Fitting a Minibinder to a 16S rRNA Methyltransferase

A protein surface that mixes positive charges with aromatic and aliphatic side chains asks two things of a partner: to accommodate the charges and to cover the nonpolar patches between them. Such a site, built from helices, strands and loops, lies on the 16S rRNA (guanine966-N2)-methyltransferase from Aquificota, the target here of a helical, 93-residue minibinder. All structures and binding effects below are computed, and however reasonable they look, none has been measured.

Target sequence: MIRITGGEAKGRSIKSPPGRKTRPILASIRKVLFDTLGERVLDANFLDVFGGVGTVGIEALSRGAKRAVFVEKDYRMARLIRENLELLGYFHKGVVIRGDAFKVPEFLKNMGPYDIIFLGPPYGLKGIGKLPALYLPLLSKGGILVVQHHHKTELALESGFISRVKRIGENQLTFYIPEGS

Starting binder sequence: MSKEELEKKLKELEKKIKEFSKYALKKGMPEEDVEDYYGVMGYLLNTLAEAKDYSDEELKRRKKIFRKELKKFYKKYPEIFNKFKFLIELLKN

Computed backbone of the complex, before any changes:
Amino acid sequence: MIRITGGEAKGRSIKSPPGRKTRPILASIRKVLFDTLGERVLDANFLDVFGGVGTVGIEALSRGAKRAVFVEKDYRMARLIRENLELLGYFHKGVVIRGDAFKVPEFLKNMGPYDIIFLGPPYGLKGIGKLPALYLPLLSKGGILVVQHHHKTELALESGFISRVKRIGENQLTFYIPEGS
Amino acid sequence: MSKEELEKKLKELEKKIKEFSKYALKKGMPEEDVEDYYGVMGYLLNTLAEAKDYSDEELKRRKKIFRKELKKFYKKYPEIFNKFKFLIELLKN
Repeated sequence: MIRITGGEAKGRSIKSPPGRKTRPILASIRKVLFDTLGERVLDANFLDVFGGVGTVGIEALSRGAKRAVFVEKDYRMARLIRENLELLGYFHKGVVIRGDAFKVPEFLKNMGPYDIIFLGPPYGLKGIGKLPALYLPLLSKGGILVVQHHHKTELALESGFISRVKRIGENQLTFYIPEGS
Repeated sequence: MSKEELEKKLKELEKKIKEFSKYALKKGMPEEDVEDYYGVMGYLLNTLAEAKDYSDEELKRRKKIFRKELKKFYKKYPEIFNKFKFLIELLKN
């Protein structure tokens, strides 16, 4: 069971998979993420890539996001996101797209632009460094892209964006913020 | 349409979407295809919930995308789809 840390559904639990298939983002990291995002979440079109059980995108909905779109390759995880959305009464605010995050499904592009994009790839996945370039074009004007990654993983600077980093133990959140927006 | 009327219609549609998924699973539609169907129907629900915020051109664009994606399921599972009047109506509109 995973607890929502803030907003309308604070203290409510969402389902996690049996066993150790997927590890959800730690509550402490979620709190740092959403404290940093602040009021940007209100009425946001939020994209949760590598959705897992939907923890980050559902937290965004609880904190006032207008809608959340999830990308998840595994259909069993996609089903769990949908079930968690339903459990919390967010079924019509969430859209779950099965797909490979590295291919940026066309259906995903059609649902943009996104005010906040969160990329939470599994640690050790090849090609994490090229994810920001794939998703930055999907941002709305003034939007923010966030990557959760191991602190040893290097992420490129991207033209037109500054980056700010928050480290939590071995974990790192890198925020791509538009210059002069 | 009032906010209450919209919410009632969205809940009625959600119910029909779930009824289809139960029938489809019983008739052998693979679980991954059922989840893809839910993604397409979620797009519809979101579009309807926010419809007043979209221009006429954006609504046309969204309806075209939705219809294209729904047709993929109809082509694969016409017998299953033909059992559900609401899906046939959505393919027409």

Each variant makes one edit to the template, the best binder so far, and is compared with it. The starting design is the first template.

E69K reverses the charge of binder Glu69, which rests on target Phe107 from helix 3. Predicted affinity is essentially unchanged. Lysine keeps that contact and forms a salt bridge with target Glu106, but a hydrogen bond and a packing contact are lost elsewhere, perhaps cancelling the gain.

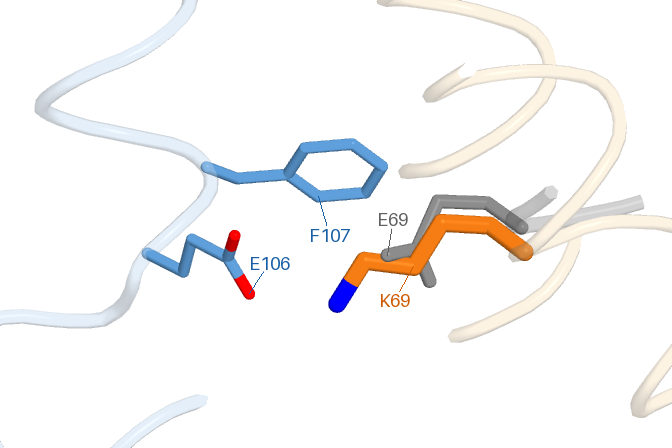
E69K beside target Glu106 and Phe107, with the old side chain gray, the new one orange and target residues blue. Dashes in these pictures mark polar contacts in a single prediction; the discussion ignores those that don't recur across predictions.

Y43F removes the hydroxyl from Tyr43, which lies in binder helix 2 against target Phe107 and Met111. The variant scores level with the template. Phenylalanine touches both partners, suggesting that the hydroxyl adds little.

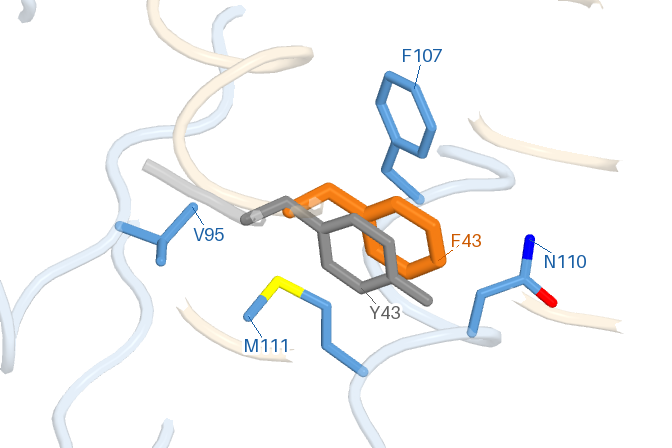
Y43F with target Val95, Phe107, Asn110 and Met111.

Binder Arg62, in helix 3, sits near the like charge of target Arg67. R62K is expected neither to help nor to hurt. Lysine is also positive, so any repulsion presumably remains.

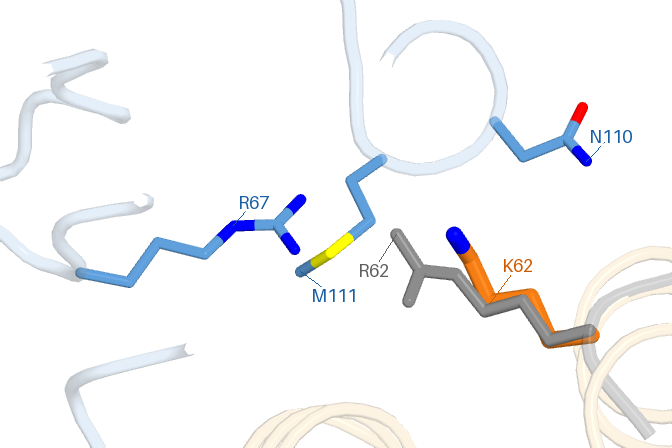
R62K with target Arg67, Asn110 and Met111.

I65A trims Ile65, a helix 3 residue that meets target Phe107 and Asn110. The variant performs comparably in silico. Alanine only grazes Asn110, so the larger side chain's packing appears dispensable.

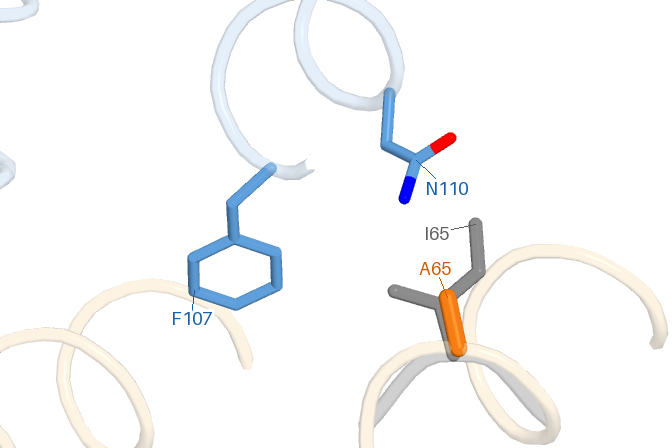
I65A with target Phe107 and Asn110.

In binder helix 2, N46T replaces an asparagine that lies against target Arg67 and hydrogen-bonds to it. The edit is predicted to boost binding, and this variant becomes the template. Threonine gives up the hydrogen bond but packs against target Arg67, Lys93 and Val95, while binder Glu50 gains a salt bridge to Arg67. A compact side chain, branched at its beta carbon, probably fits better against valine and the hydrocarbon stems of the basic residues.

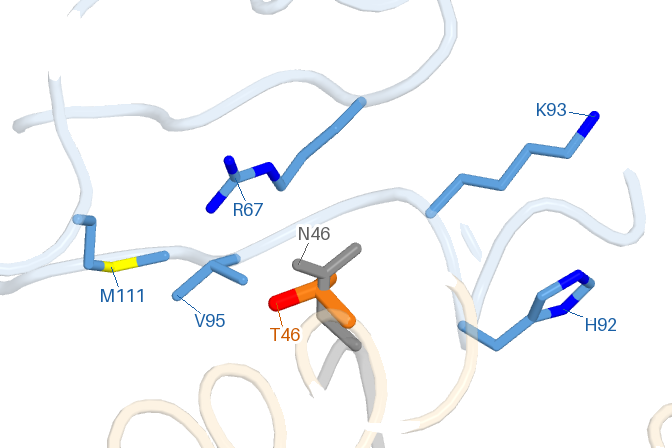
N46T with target Arg67, His92, Lys93, Val95 and Met111.

T46V exchanges the hydroxyl of that threonine, lodged among target Arg67, Lys93 and Val95, for a methyl group. Predicted affinity holds steady, and Thr46 stays. Valine has nearly the same shape and keeps the same partners, which points to shape as the useful property.

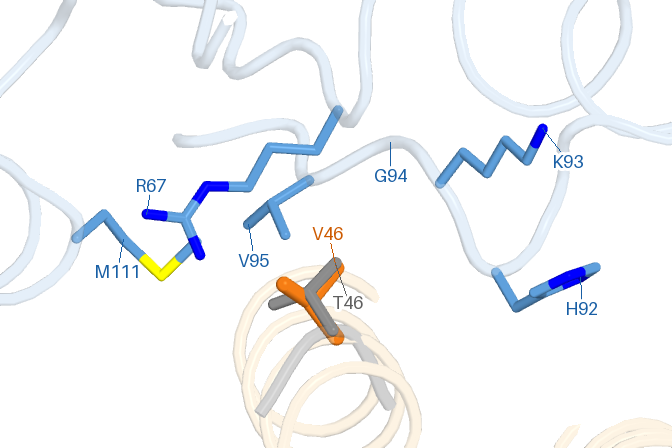
T46V with target Arg67, His92, Lys93, Gly94, Val95 and Met111.

Y38F takes the hydroxyl from binder Tyr38, whose side chain extends from helix 2 to target Arg82 and Phe91. The variant scores alongside the template. Both contacts survive, so this hydroxyl also seems unnecessary.

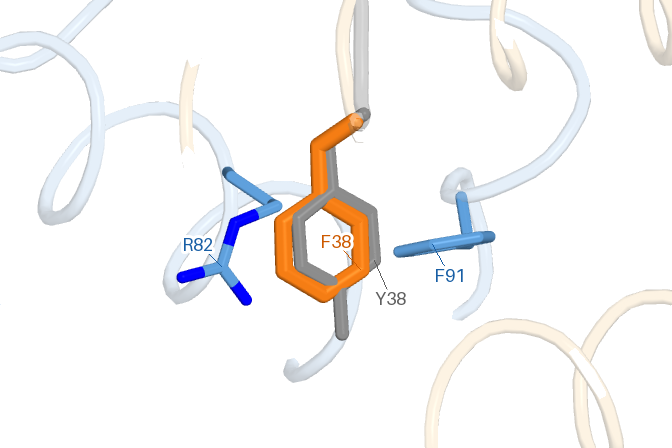
Y38F with target Arg82 and Phe91.

Binder Glu35, in helix 2, lies along target Arg79 and forms a salt bridge with Arg82. With E35P, the variant underperforms in silico. Proline touches target Tyr75 and Ala78 instead of the arginines, and binder Glu31 loses its packing against Tyr75. Losing the arginine contacts is a likely cost, and proline, which lacks a backbone amide hydrogen, may also strain the helix.

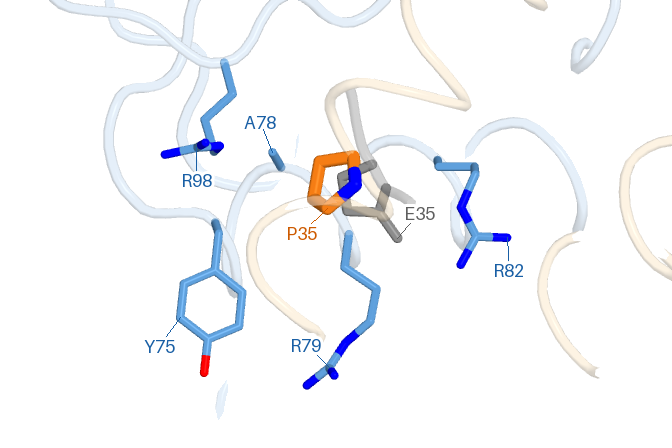
E35P with target Tyr75, Ala78, Arg79, Arg82 and Arg98.

E35D shortens the same glutamate, the partner of target Arg79 and Arg82, by one methylene. Predicted affinity is far lower, and Glu35 stays. Aspartate still forms the Arg82 salt bridge and packs against target Tyr75 and Arg82, but like proline it leaves Arg79. Charge alone is apparently insufficient, and glutamate's reach and greater helix propensity may both matter. The contacts do not explain why aspartate fares worse than proline.

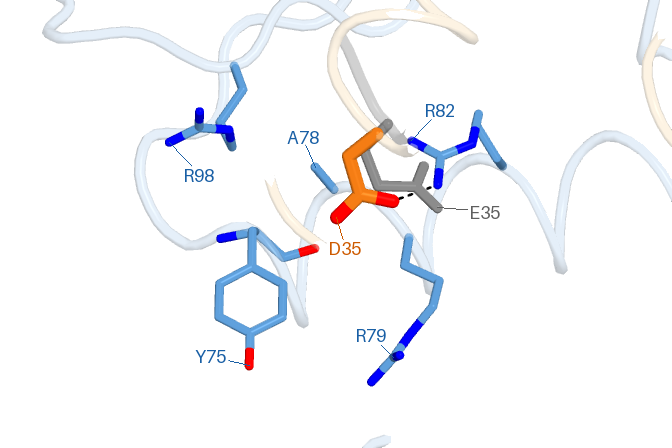
E35D with target Tyr75, Ala78, Arg79, Arg82 and Arg98.

E31Y puts a ring in place of binder Glu31, one turn earlier, which packs against and hydrogen-bonds to target Tyr75 and forms a salt bridge with Arg79. No appreciable effect on binding is predicted. Tyrosine retains only the Tyr75 packing, suggesting that this glutamate's polar contacts are expendable.

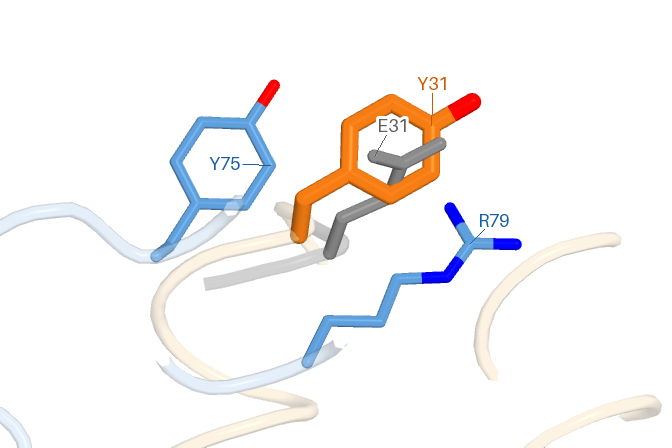
E31Y with target Tyr75 and Arg79.

G42Q adds a side chain in the middle of binder helix 2, where glycine scarcely reaches target Val95. The variant outperforms the template in silico and replaces it. Glutamine packs against target Arg82, Phe91, Gly94 and Val95, and hydrogen-bonds to Arg82 and to the backbone of Phe91, Gly94 and Val96. It probably fills a space that glycine leaves empty, and replacing glycine may also steady the helix.

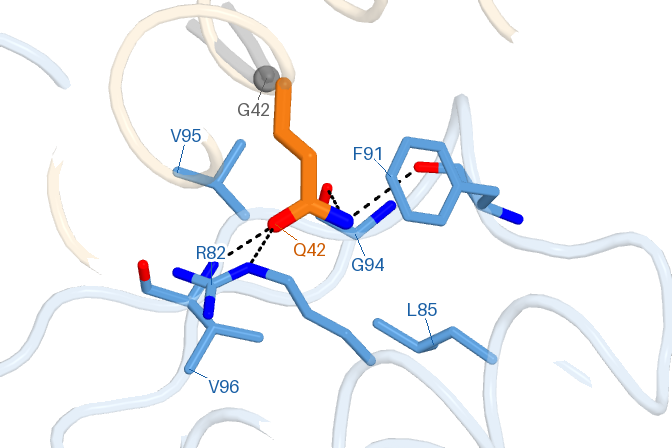
G42Q with target Arg82, Leu85, Phe91, Gly94, Val95 and Val96.

E31D shortens binder Glu31, which in this template touches target Tyr75 and pairs with Arg79. The variant scores about the same. Aspartate preserves both interactions, so length seems less critical here than at binder position 35.

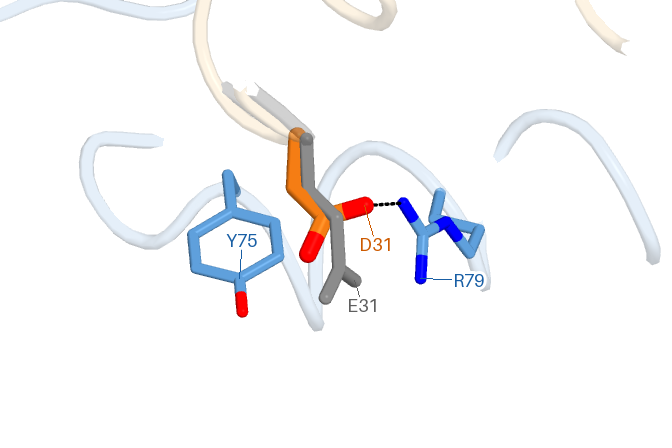
E31D with target Tyr75 and Arg79.

Y38R substitutes a positive side chain for the binder tyrosine that contacts target Arg82 and Phe91. Binding is expected to stay much as it is. Arginine packs against Arg82 alone, implying that neither a ring nor the Phe91 contact is required at this position.

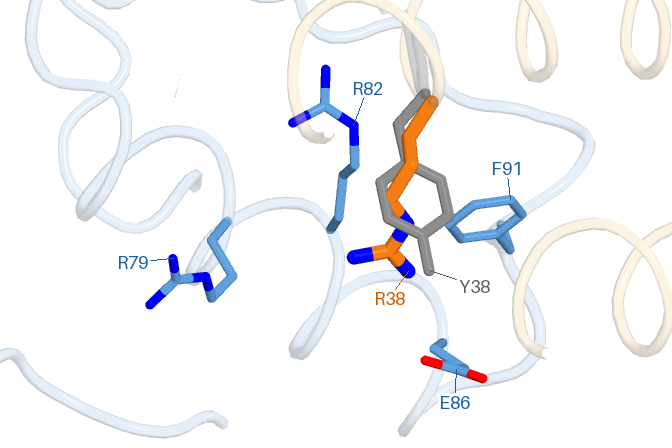
Y38R with target Arg79, Arg82, Glu86 and Phe91.

E31S places a small, neutral residue where binder Glu31 meets target Tyr75 and Arg79. Predicted affinity shows no real change. Serine still touches Tyr75 but forms no salt bridge, further evidence that this position does not need a charge.

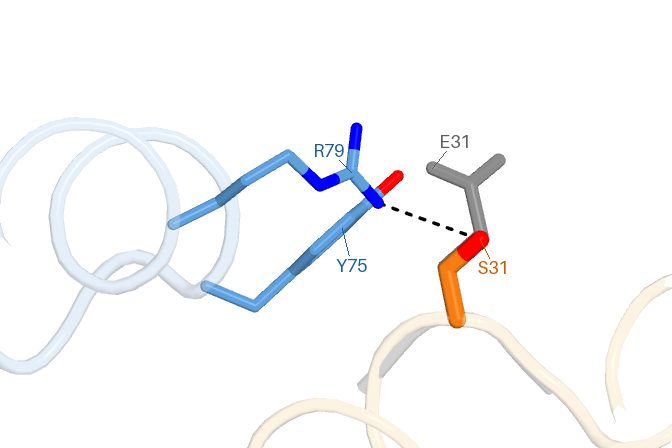
E31S with target Tyr75 and Arg79.

Toward the far end of helix 2, E50D shortens binder Glu50, which rests on target Lys66 and forms a salt bridge with Arg67. The variant matches the template in silico. Aspartate maintains both contacts, and binder Asp53 gains a salt bridge to Lys66. Either acid appears able to serve this basic patch.

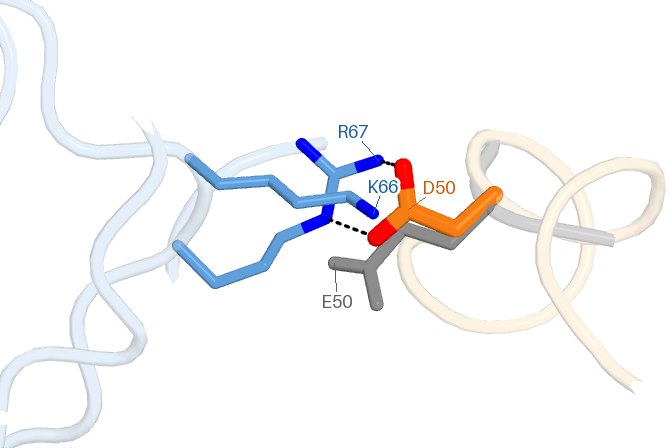
E50D with target Lys66 and Arg67.

E69H brings an imidazole ring to binder position 69, where glutamate leans on target Phe107. The edit is predicted to be neutral. Histidine touches Phe107 just as glutamate and lysine do, so this contact seems indifferent to charge.

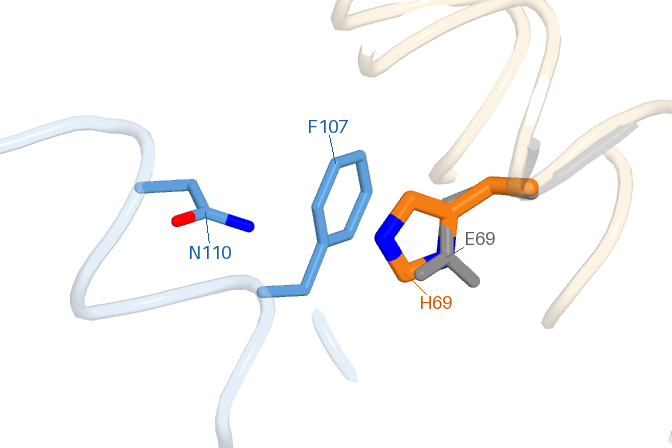
E69H with target Phe107 and Asn110.

Q42M replaces the binder glutamine that hydrogen-bonds to target Arg82 and the backbone around Gly94. The variant scores on a par with the template, which keeps Gln42. Methionine makes none of those hydrogen bonds but packs against target Arg82, Phe91, Gly94, Val95 and Val96. Filling the space therefore looks like the main advantage over glycine, although extra nonpolar contact may compensate for the missing bonds.

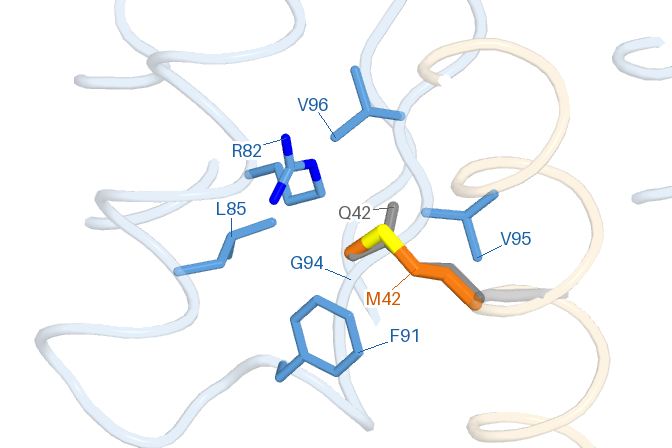
Q42M with target Arg82, Leu85, Phe91, Gly94, Val95 and Val96.

In binder helix 1, E14Y replaces a glutamate that touches target Phe91. Predicted affinity is higher, and the edit is carried forward. Tyrosine packs against target Phe91 and Glu86 and hydrogen-bonds to Glu86. Binder Leu10 and Lys11 now also reach Phe91, while Tyr38 loses contact with it, and binder Ala49 meets target His92. Tyrosine probably suits this spot because it offers a ring to the phenylalanine and a hydrogen-bond donor to an acid that glutamate would tend to repel.

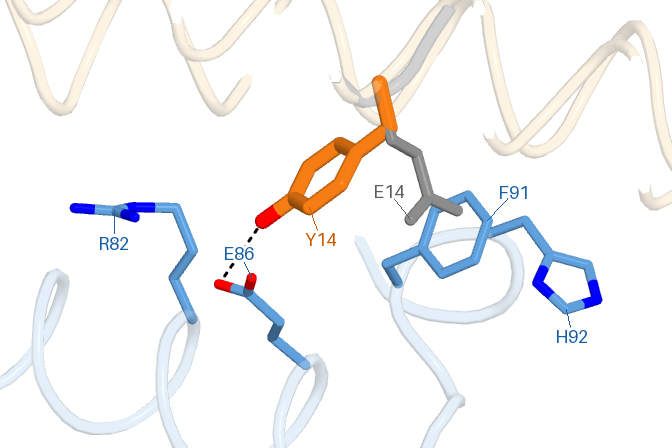
E14Y with target Arg82, Glu86, Phe91 and His92.

This variant, combining N46T, G42Q and E14Y, is the best overall. It scores far above the starting design, and its interface is predicted with confidence. In its model, binder Gln42 packs against target Gly94 and Val95 and, of its earlier hydrogen bonds, retains the one to the Val96 backbone.

Final binder sequence: MSKEELEKKLKELYKKIKEFSKYALKKGMPEEDVEDYYGVMQYLLTTLAEAKDYSDEELKRRKKIFRKELKKFYKKYPEIFNKFKFLIELLKN

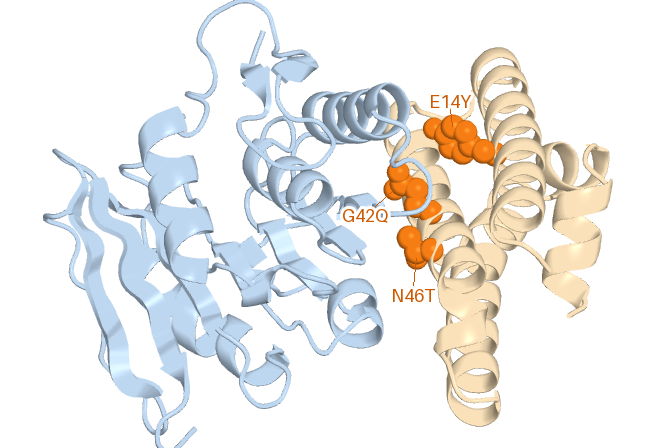
The final complex, with the target pale blue, the binder pale orange and side chains that differ from the start as orange spheres.

For this target, the predictions favor close packing along the surface from its Phe91 to Val96. That means a tyrosine at binder position 14 to meet target Phe91 and Glu86, a long glutamine or methionine at 42 to fill the space by target Gly94 and Val95, and a beta-branched threonine or valine at 46 against target Arg67, Lys93 and Val95. They also favor keeping glutamate at binder position 35, where it engages both Arg79 and Arg82 of the target.

Binder positions 31, 38, 65 and 69 tolerate quite different side chains in these models, while 43, 50 and 62 accept the conservative edits tried. The choices the predictions disfavor are aspartate or proline at 35, glycine at 42, asparagine at 46 and glutamate at 14. Despite the site's many positive charges, a salt bridge gained or kept is a less reliable guide to predicted affinity than how well a side chain fits.